Nanobody design against an ArsR-type helix-turn-helix protein

The target is an HTH ArsR-type domain-containing protein from Alphaproteobacteria, possibly just one domain of it. Its site spans helices near the N-terminus and neighbouring loops.

Target sequence: MDNITAIAALAALAQSTRLETFRLLVRHEPDGVPAGELARLLDVPQNTMSAHLATLSRAGLVTSERQSRSIIYRADLTACET

Starting nanobody (VHH): EVQLVESGGGLVQPGGSLRLSCAASGFPSSIIFAAWFRQAPGKEREFVAESFLTDPPEYGASVVGRFTMSRDDSKNTVYLQMNSLRAEDTAVYYCAALLIDYSGGAGGYWGQGTLVTVSS

Computed backbone of the complex, before any changes:
Amino acid sequence: MDNITAIAALAALAQSTRLETFRLLVRHEPDGVPAGELARLLDVPQNTMSAHLATLSRAGLVTSERQSRSIIYRADLTACET
Amino acid sequence: EVQLVESGGGLVQPGGSLRLSCAASGFPSSIIFAAWFRQAPGKEREFVAESFLTDPPEYGASVVGRFTMSRDDSKNTVYLQMNSLRAEDTAVYYCAALLIDYSGGAGGYWGQGTLVTVSS
Repeated sequence: MDNITAIAALAALAQSTRLETFRLLVRHEPDGVPAGELARLLDVPQNTMSAHLATLSRAGLVTSERQSRSIIYRADLTACET
Repeated sequence: EVQLVESGGGLVQPGGSLRLSCAASGFPSSIIFAAWFRQAPGKEREFVAESFLTDPPEYGASVVGRFTMSRDDSKNTVYLQMNSLRAEDTAVYYCAALLIDYSGGAGGYWGQGTLVTVSS
């Protein structure tokens, strides 16, 4: 489990698109959501979505995995033992 | 040091109600985001509910209208009120939360789970 600072976590969530992204990802556990689908669901340009996902990732709030030609994002609620 | 502890699980008849609790304990901390998940035998973990600060909670489709999530910040505790329970609600229920603490740290935590059995 990565430790994150409270300031980094709060700053990452202090923007409406980033907050809604995090909540959507929690709702889609354990499957996650492709980046393109997040952009569609939140009605933002893909480059804007990618920047938000990078901010969330730097704060330790999301993780990503490449699956074929898609990048799948998941909320990082940190481990229960798996 | 920080722990999430679920409680309130048990055996209940179909149509009955239970209230689950998830308390954050240890060093002083605040819950800023919390979620409930459940896992029935042989199934994948399923989203049940989530809450961010004072925003209205959001629910999974299988429980909307029957379950209500709430919080009591003075006790650093979140609740899941489960009404109109059905056999398919039988599962281990897990609480997960993002906490911030006095020392300026933040972290995500999971509880160990509490078993709910809905059976006549």

The site includes the target's nonpolar Ala6, Leu10, Leu13, Leu19, Phe22 and Val26, its charged Arg23, Arg27 and Glu29, and a loop around Leu77 and Thr78. Mutations are always in the binder, and numbering is sequential along each chain, not by an antibody scheme. Every structure and change in binding here is computed, not measured.

1. E58R+A106Y modifies the starting design, the first reference. Glu58 in CDR2 forms a salt bridge with target Arg27 but lies near Glu20, while Ala106 in CDR3 touches target Ile4 and Ala6 and shares a backbone hydrogen bond with Ile4. In a word, the prediction is better, and this becomes the reference. Arg58 pairs with target Glu20, although it approaches Arg23, and Tyr106 loses the backbone bond but reaches target Ala9 and Leu61. Either the new charge pairing or the broader packing could be responsible.

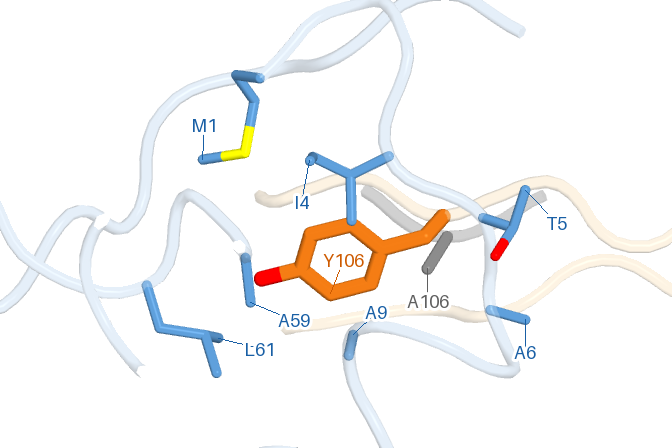
A106Y near target Ile4, Ala6, Ala9 and Leu61, with the old side chain gray, the new one orange and target residues blue. The close-ups each come from a single predicted structure, whose polar contacts are dashed; the description keeps to bonds found in a majority of the models.

2. I32T+E50Q changes CDR1's Ile32, which rests on target Leu10, and CDR2's Glu50, which forms a salt bridge with target Arg23. Introducing the pair is predicted to lower binding sharply. No reliable bound arrangement emerges. Glutamine lacks the charge and threonine offers less nonpolar surface, so either may contribute.

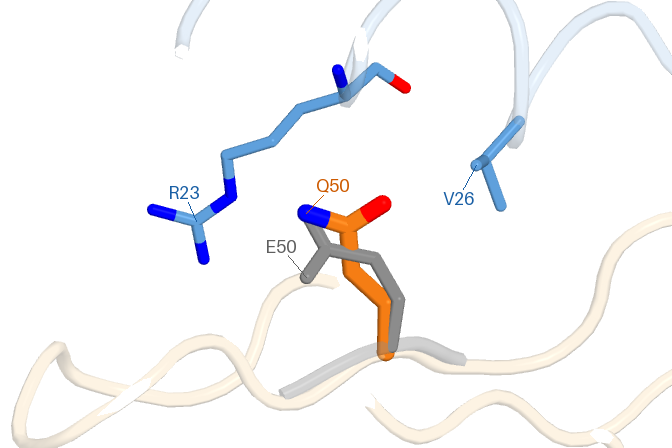
E50Q overlaid on the reference pose, beside target Arg23 and Val26.

3. E50Q+Y106W neutralizes the same partner of target Arg23 and enlarges Tyr106, which covers target Ile4, Ala6, Ala9 and Leu61. This appears highly detrimental to predicted binding. Again the binder cannot be placed with confidence, and the shared E50Q makes the missing salt bridge the leading suspect.

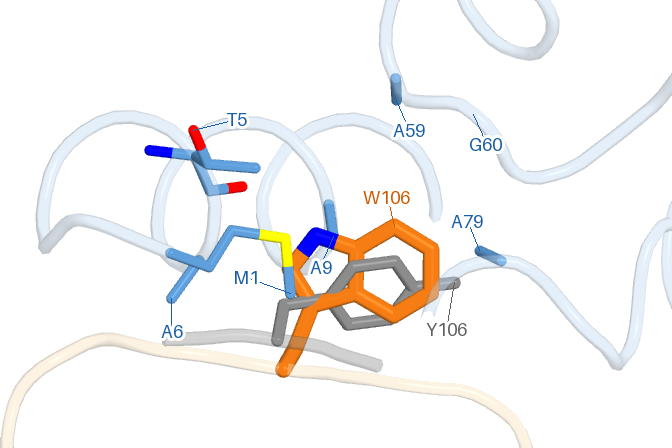
Y106W with target Thr5, Ala6, Ala9 and Ala59.

4. I32Y+L98H replaces Ile32, against target Leu10, and CDR3's Leu98, against target Phe22 and Leu77. Applied to the reference, it yields a looser predicted binder. Tyr32 only grazes the target. His98 keeps its neighbours and hydrogen-bonds to the backbone of target Asp76, but binder Gly108 and Tyr109 lose backbone bonds to target Thr78 and Leu77. A polar ring may be a poor fit for this nonpolar patch.

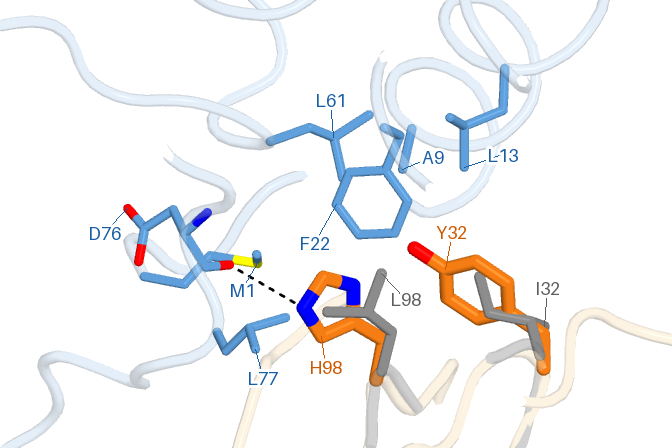
L98H and I32Y among target Ala9, Leu13, Phe22, Asp76 and Leu77.

5. F52W+G104E alters CDR2's Phe52, lying on target Leu13 and Leu19, and CDR3's Gly104, backbone-bonded to target Ala6. What it produces is essentially unaltered predicted binding, and the reference stays. Trp52 keeps both leucines and adds target Arg23, while Glu104 makes no lasting contact. A gain may offset a loss, or both may matter little.

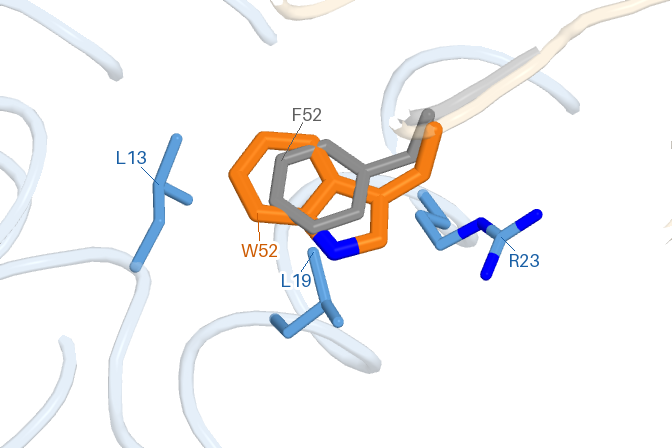
F52W against target Leu13, Leu19 and Arg23.

6. Y59F+G107L changes CDR2's Tyr59, whose backbone bonds to target Arg27, and CDR3's Gly107, which skims target Thr78 and Cys80. The one-word prediction is worse. Phe59 retains its bond, Leu107 merely brushes target Glu81, and binder Gly108 loses its backbone bond to target Thr78. Leucine may disturb the loop, though variant 5 loses that bond without a net cost.

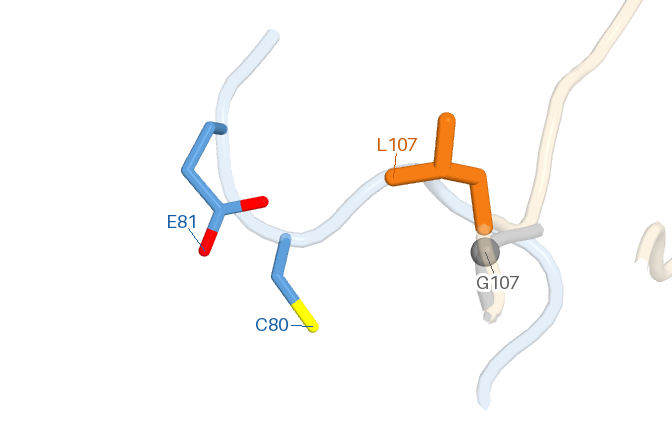
G107L near target Cys80 and Glu81.

7. F33W+D101Y enlarges CDR1's Phe33, seated on target Phe22 and Val26, and replaces CDR3's Asp101, which has no stable contact. Introducing both is expected to raise binding, and they are carried forward. Trp33 keeps the same partners, and Tyr101 has no stable contact either. The binder shifts, moving its framework Phe37 from target Glu29 and Leu77 to Val26 and Arg27. The larger ring plausibly reseats the interface, although an indirect effect of Tyr101 remains possible.

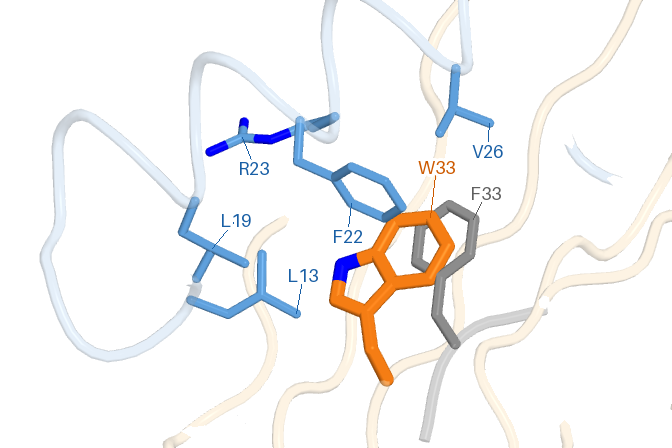
F33W beside target Leu19, Phe22, Arg23 and Val26.

8. W33F+Y106R shrinks Trp33, on target Phe22 and Val26, and replaces Tyr106, which now touches target Thr5, Ala9 and Leu61 and bonds to the backbone of Ala59 and Gly60. The pair appears detrimental to modelled binding. Arg106 keeps the bond to target Gly60 but lies against Ile4. The binder shifts, and its framework Arg45 loses hydrogen bonds to target Val26 and Arg27, suggesting that the seating gained in variant 7 is partly undone.

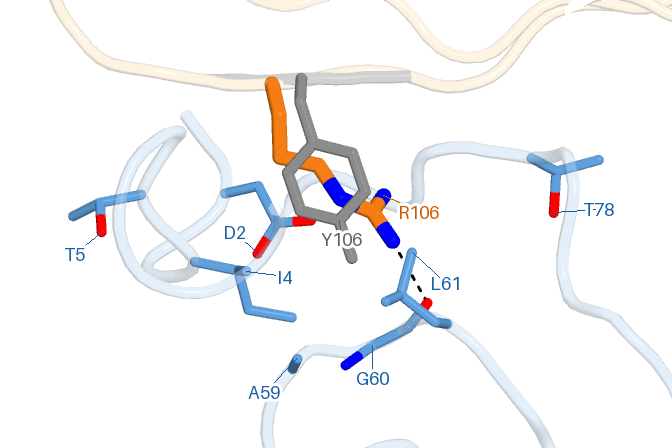
Y106R with target Ile4, Thr5, Gly60 and Leu61.

9. E50V+Y109L replaces Glu50, which touches target Leu19 and pairs with Arg23, and CDR3's Tyr109, which leans on target Thr78. It yields a far looser predicted binder, with no dependable pose. Valine might suit the nearby leucine, but it cannot balance the arginine's charge.

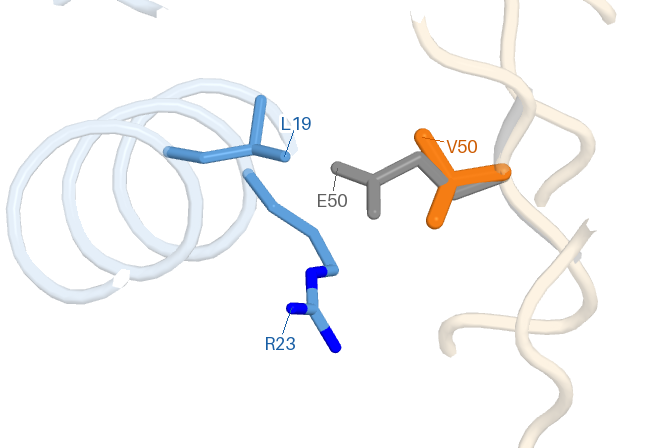
E50V overlaid on the reference pose, near target Leu19 and Arg23.

10. E50V+F52N combines that change opposite target Arg23 with one at Phe52, now spanning target Leu13, Ala14 and Leu19. What results is much weaker computed binding. The complex is too uncertain to read, but removing both a charge partner and an aromatic cover probably deprives CDR2 of its hold.

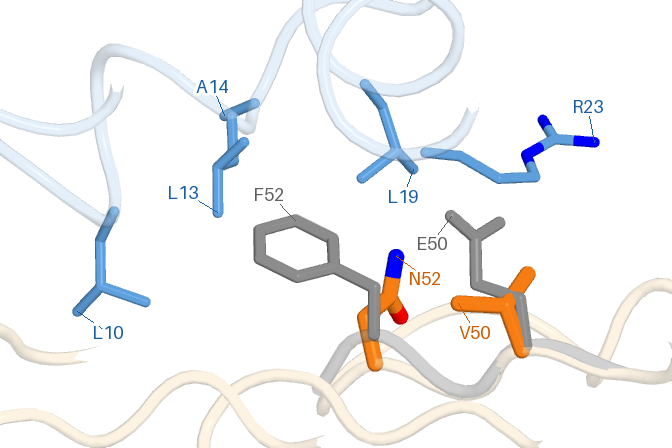
F52N and E50V overlaid on the reference pose, with target Leu13, Ala14, Leu19 and Arg23.

11. E50N+G108D changes Glu50, the partner of target Arg23, and CDR3's Gly108, backbone-bonded to target Thr78. In brief, the prediction is far worse. No trustworthy pose is found. Asparagine is shorter than glutamate and uncharged, and aspartate may also crowd the closely paired backbones.

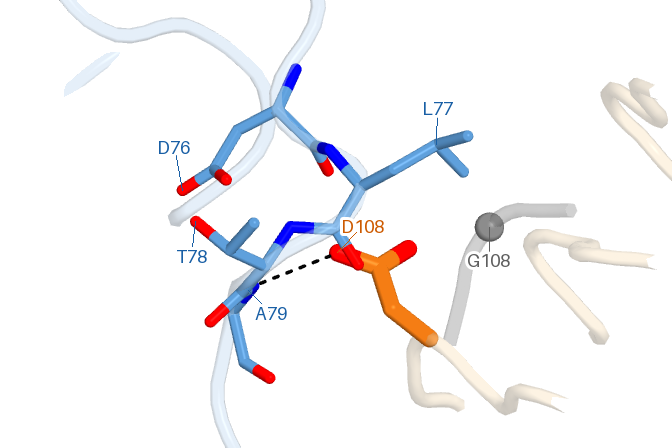
G108D alongside target Asp76, Leu77, Thr78 and Ala79.

12. W33F+I100P alters Trp33, on target Phe22 and Val26, and CDR3's Ile100, on target Ala6 and Leu10. Introducing them is predicted to lower binding greatly. Phe33 keeps its partners, but Pro100 has no lasting contact and the binder shifts. The drop exceeds that of variant 8, which shares W33F, suggesting an added cost from proline's lost packing or restricted backbone.

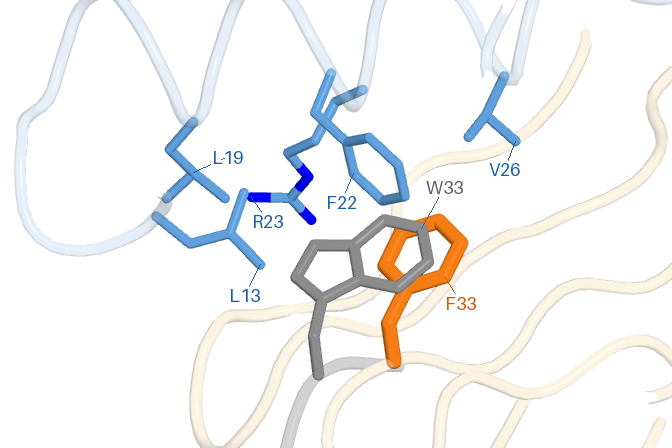
W33F near target Leu19, Phe22, Arg23 and Val26.

13. L98I+Y106A reshapes Leu98, now against target Phe22 and Leu61, and trims Tyr106, which contacts target Thr5, Ala9 and Ala59 through Leu61. The pair appears beneficial to predicted binding and becomes the reference. Ile98 retains target Phe22, Ala106 makes only glancing contact, and binder Gly104 regains its backbone bond to target Ala6. Less bulk may let CDR3 settle against that helix, though the two mutations cannot be separated.

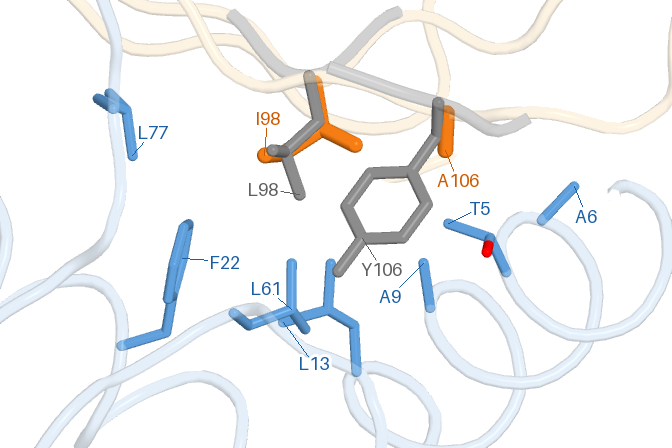
Y106A and L98I among target Thr5, Ala6, Ala9, Phe22 and Leu61.

14. G104P+A106Y changes Gly104, bonded to target Ala6, and Ala106, lightly touching target Thr5, Ala6 and Ala9. Applied here, it yields a much looser modelled binder that cannot be reliably placed. Earlier references accommodate Tyr106, so suspicion falls more on proline, which lacks a backbone NH and constrains the loop.

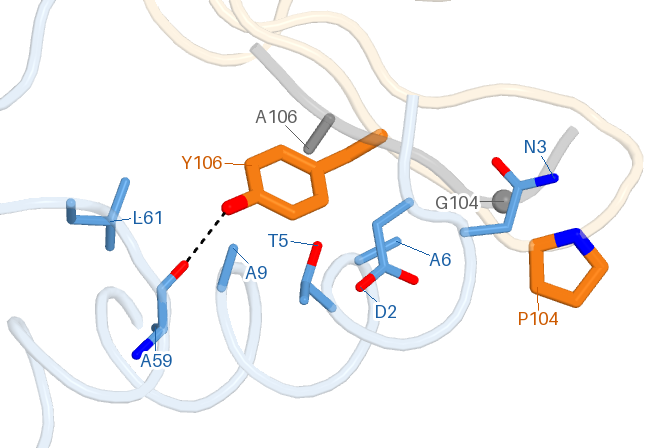
A106Y and G104P near target Thr5, Ala6, Ala9 and Leu61.

15. F52Y+I98F adds a hydroxyl to Phe52, over target Leu13, Ala14 and Leu19, and enlarges Ile98, against target Phe22. What it produces is far weaker predicted binding. Tyr52 loses target Ala14, and Phe98 leaves target Phe22 for Ile4, Ala9 and Leu61. The hydroxyl may be unwelcome among leucines, or the ring at 98 too large for its former space.

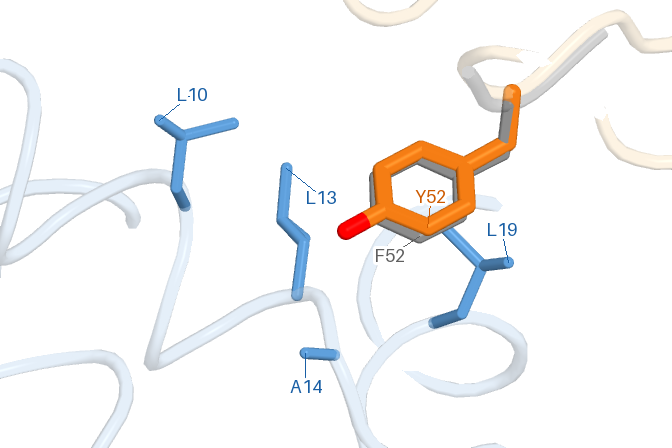
F52Y with target Leu10, Leu13, Ala14 and Leu19.

16. G104K+G108T adds side chains to the glycines backbone-bonded to target Ala6 and Thr78. Summed up, the prediction is much worse. Lys104 only brushes target Ile4, while Thr108 bonds instead to target Met1 and Cys80. The binder shifts and its Phe37 leaves target Val26 and Arg27, so the new contacts seem to come at the expense of the overall fit.

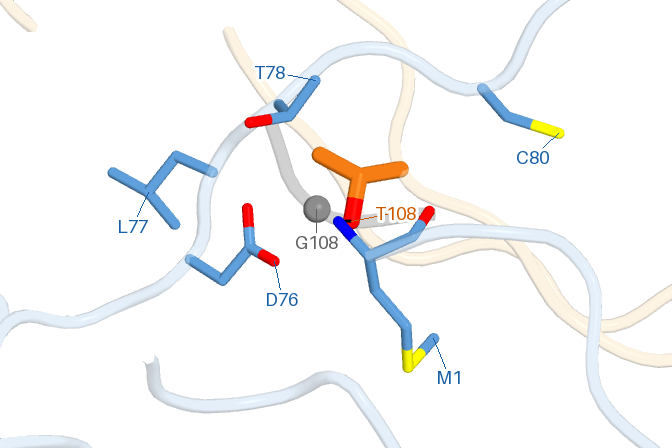
G108T beside target Met1, Leu77, Thr78 and Cys80.

17. E50N+G104Y replaces Glu50, paired with target Arg23, and Gly104, bonded to target Ala6. Introducing these is expected to lower binding steeply. No credible pose results, as with every other Glu50 replacement, so the effect of Tyr104 itself is unclear.

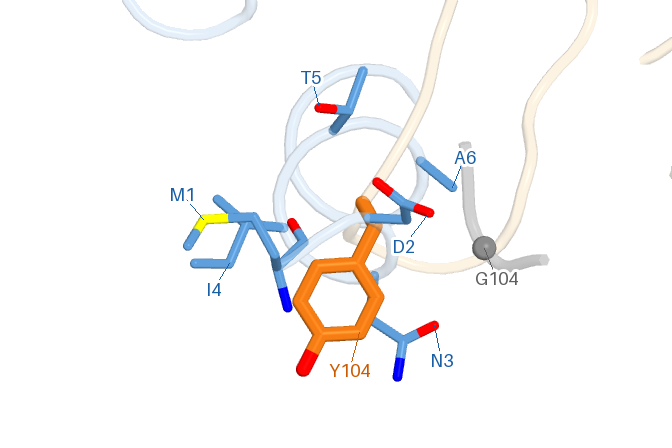
G104Y overlaid on the reference pose, by target Met1 through Ala6.

18. G104F+G105N changes Gly104, bonded to target Ala6, and its neighbour Gly105, which grazes target Thr5 and Ala6. This appears strongly detrimental to computed binding. Phe104 preserves the backbone bond and Asn105 stays peripheral, yet the binder shifts and its Arg45 loses bonds to target Val26 and Arg27. The glycines may permit a loop shape that this pair cannot adopt.

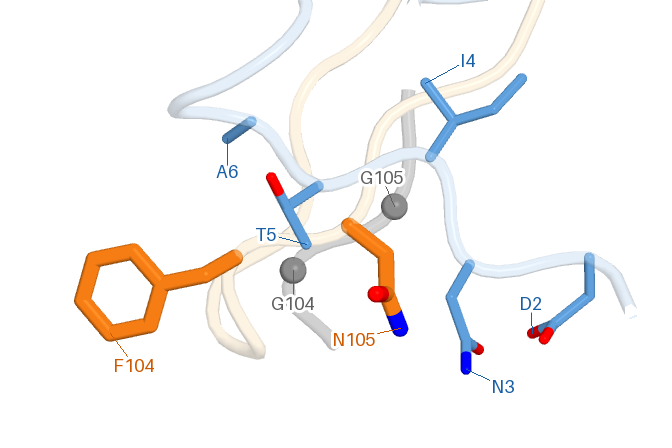
G104F and G105N near target Ile4, Thr5 and Ala6.

19. F52Y+R58T alters Phe52, on target Leu13, Ala14 and Leu19, and Arg58, close to the like-charged target Arg23. It yields a far looser predicted binder. Tyr52 keeps its packing and bonds to the backbone of target Leu10, while Thr58 bonds to target Arg23. These contacts do not explain the drop, though F52Y is also present in variant 15.

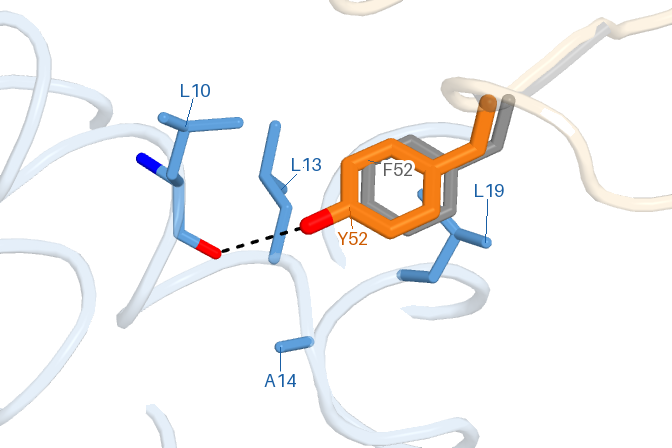
F52Y among target Leu10, Leu13, Ala14 and Leu19.

The best design is variant 13, which differs from the start by F33W+E58R+L98I+D101Y, with position 106 back at alanine. It is predicted to bind far better than the starting nanobody, and its interface is modelled with confidence.

Final sequence: EVQLVESGGGLVQPGGSLRLSCAASGFPSSIIWAAWFRQAPGKEREFVAESFLTDPPRYGASVVGRFTMSRDDSKNTVYLQMNSLRAEDTAVYYCAAILIYYSGGAGGYWGQGTLVTVSS

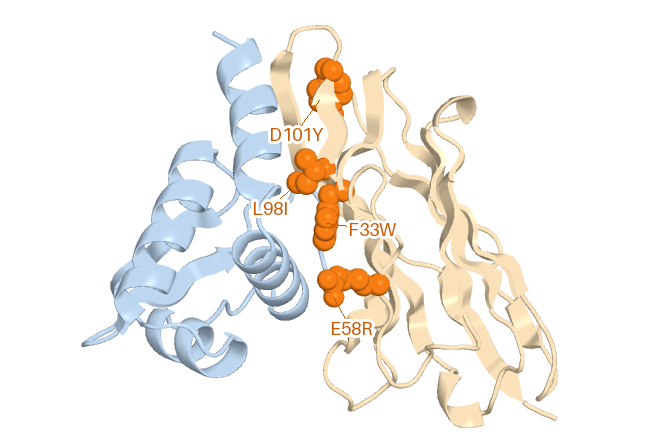
The whole final complex, with the target pale blue, the binder pale orange and side chains that differ from the start as orange spheres.

The predictions favor an acidic partner for target Arg23, surrounded by nonpolar packing. Glu50 is the clearest preference: every variant replacing it fares far worse, although each carries a second mutation. Around it, the favored binder places Trp33 on target Phe22 and Val26, Phe52 on target Leu13, Ala14 and Leu19, and aliphatic side chains at 32, 98 and 100 against target Leu10, Phe22 and Ala6, respectively. Framework Phe37, Arg45, Phe47 and Trp110 also line the interface, but no variant tests them.

In CDR3, the predictions favor small residues that let the backbone meet target Ala6 and Thr78: glycine at 104 and 108, and alanine at 106 alongside Ile98. Position 104 has some latitude, since glutamate is tolerated together with Trp52. On the evidence of paired mutations, the choices to avoid are an uncharged residue at 50, tyrosine or asparagine at 52, a ring at 98, proline at 100 or 104, and added bulk at 105, 107 or 108.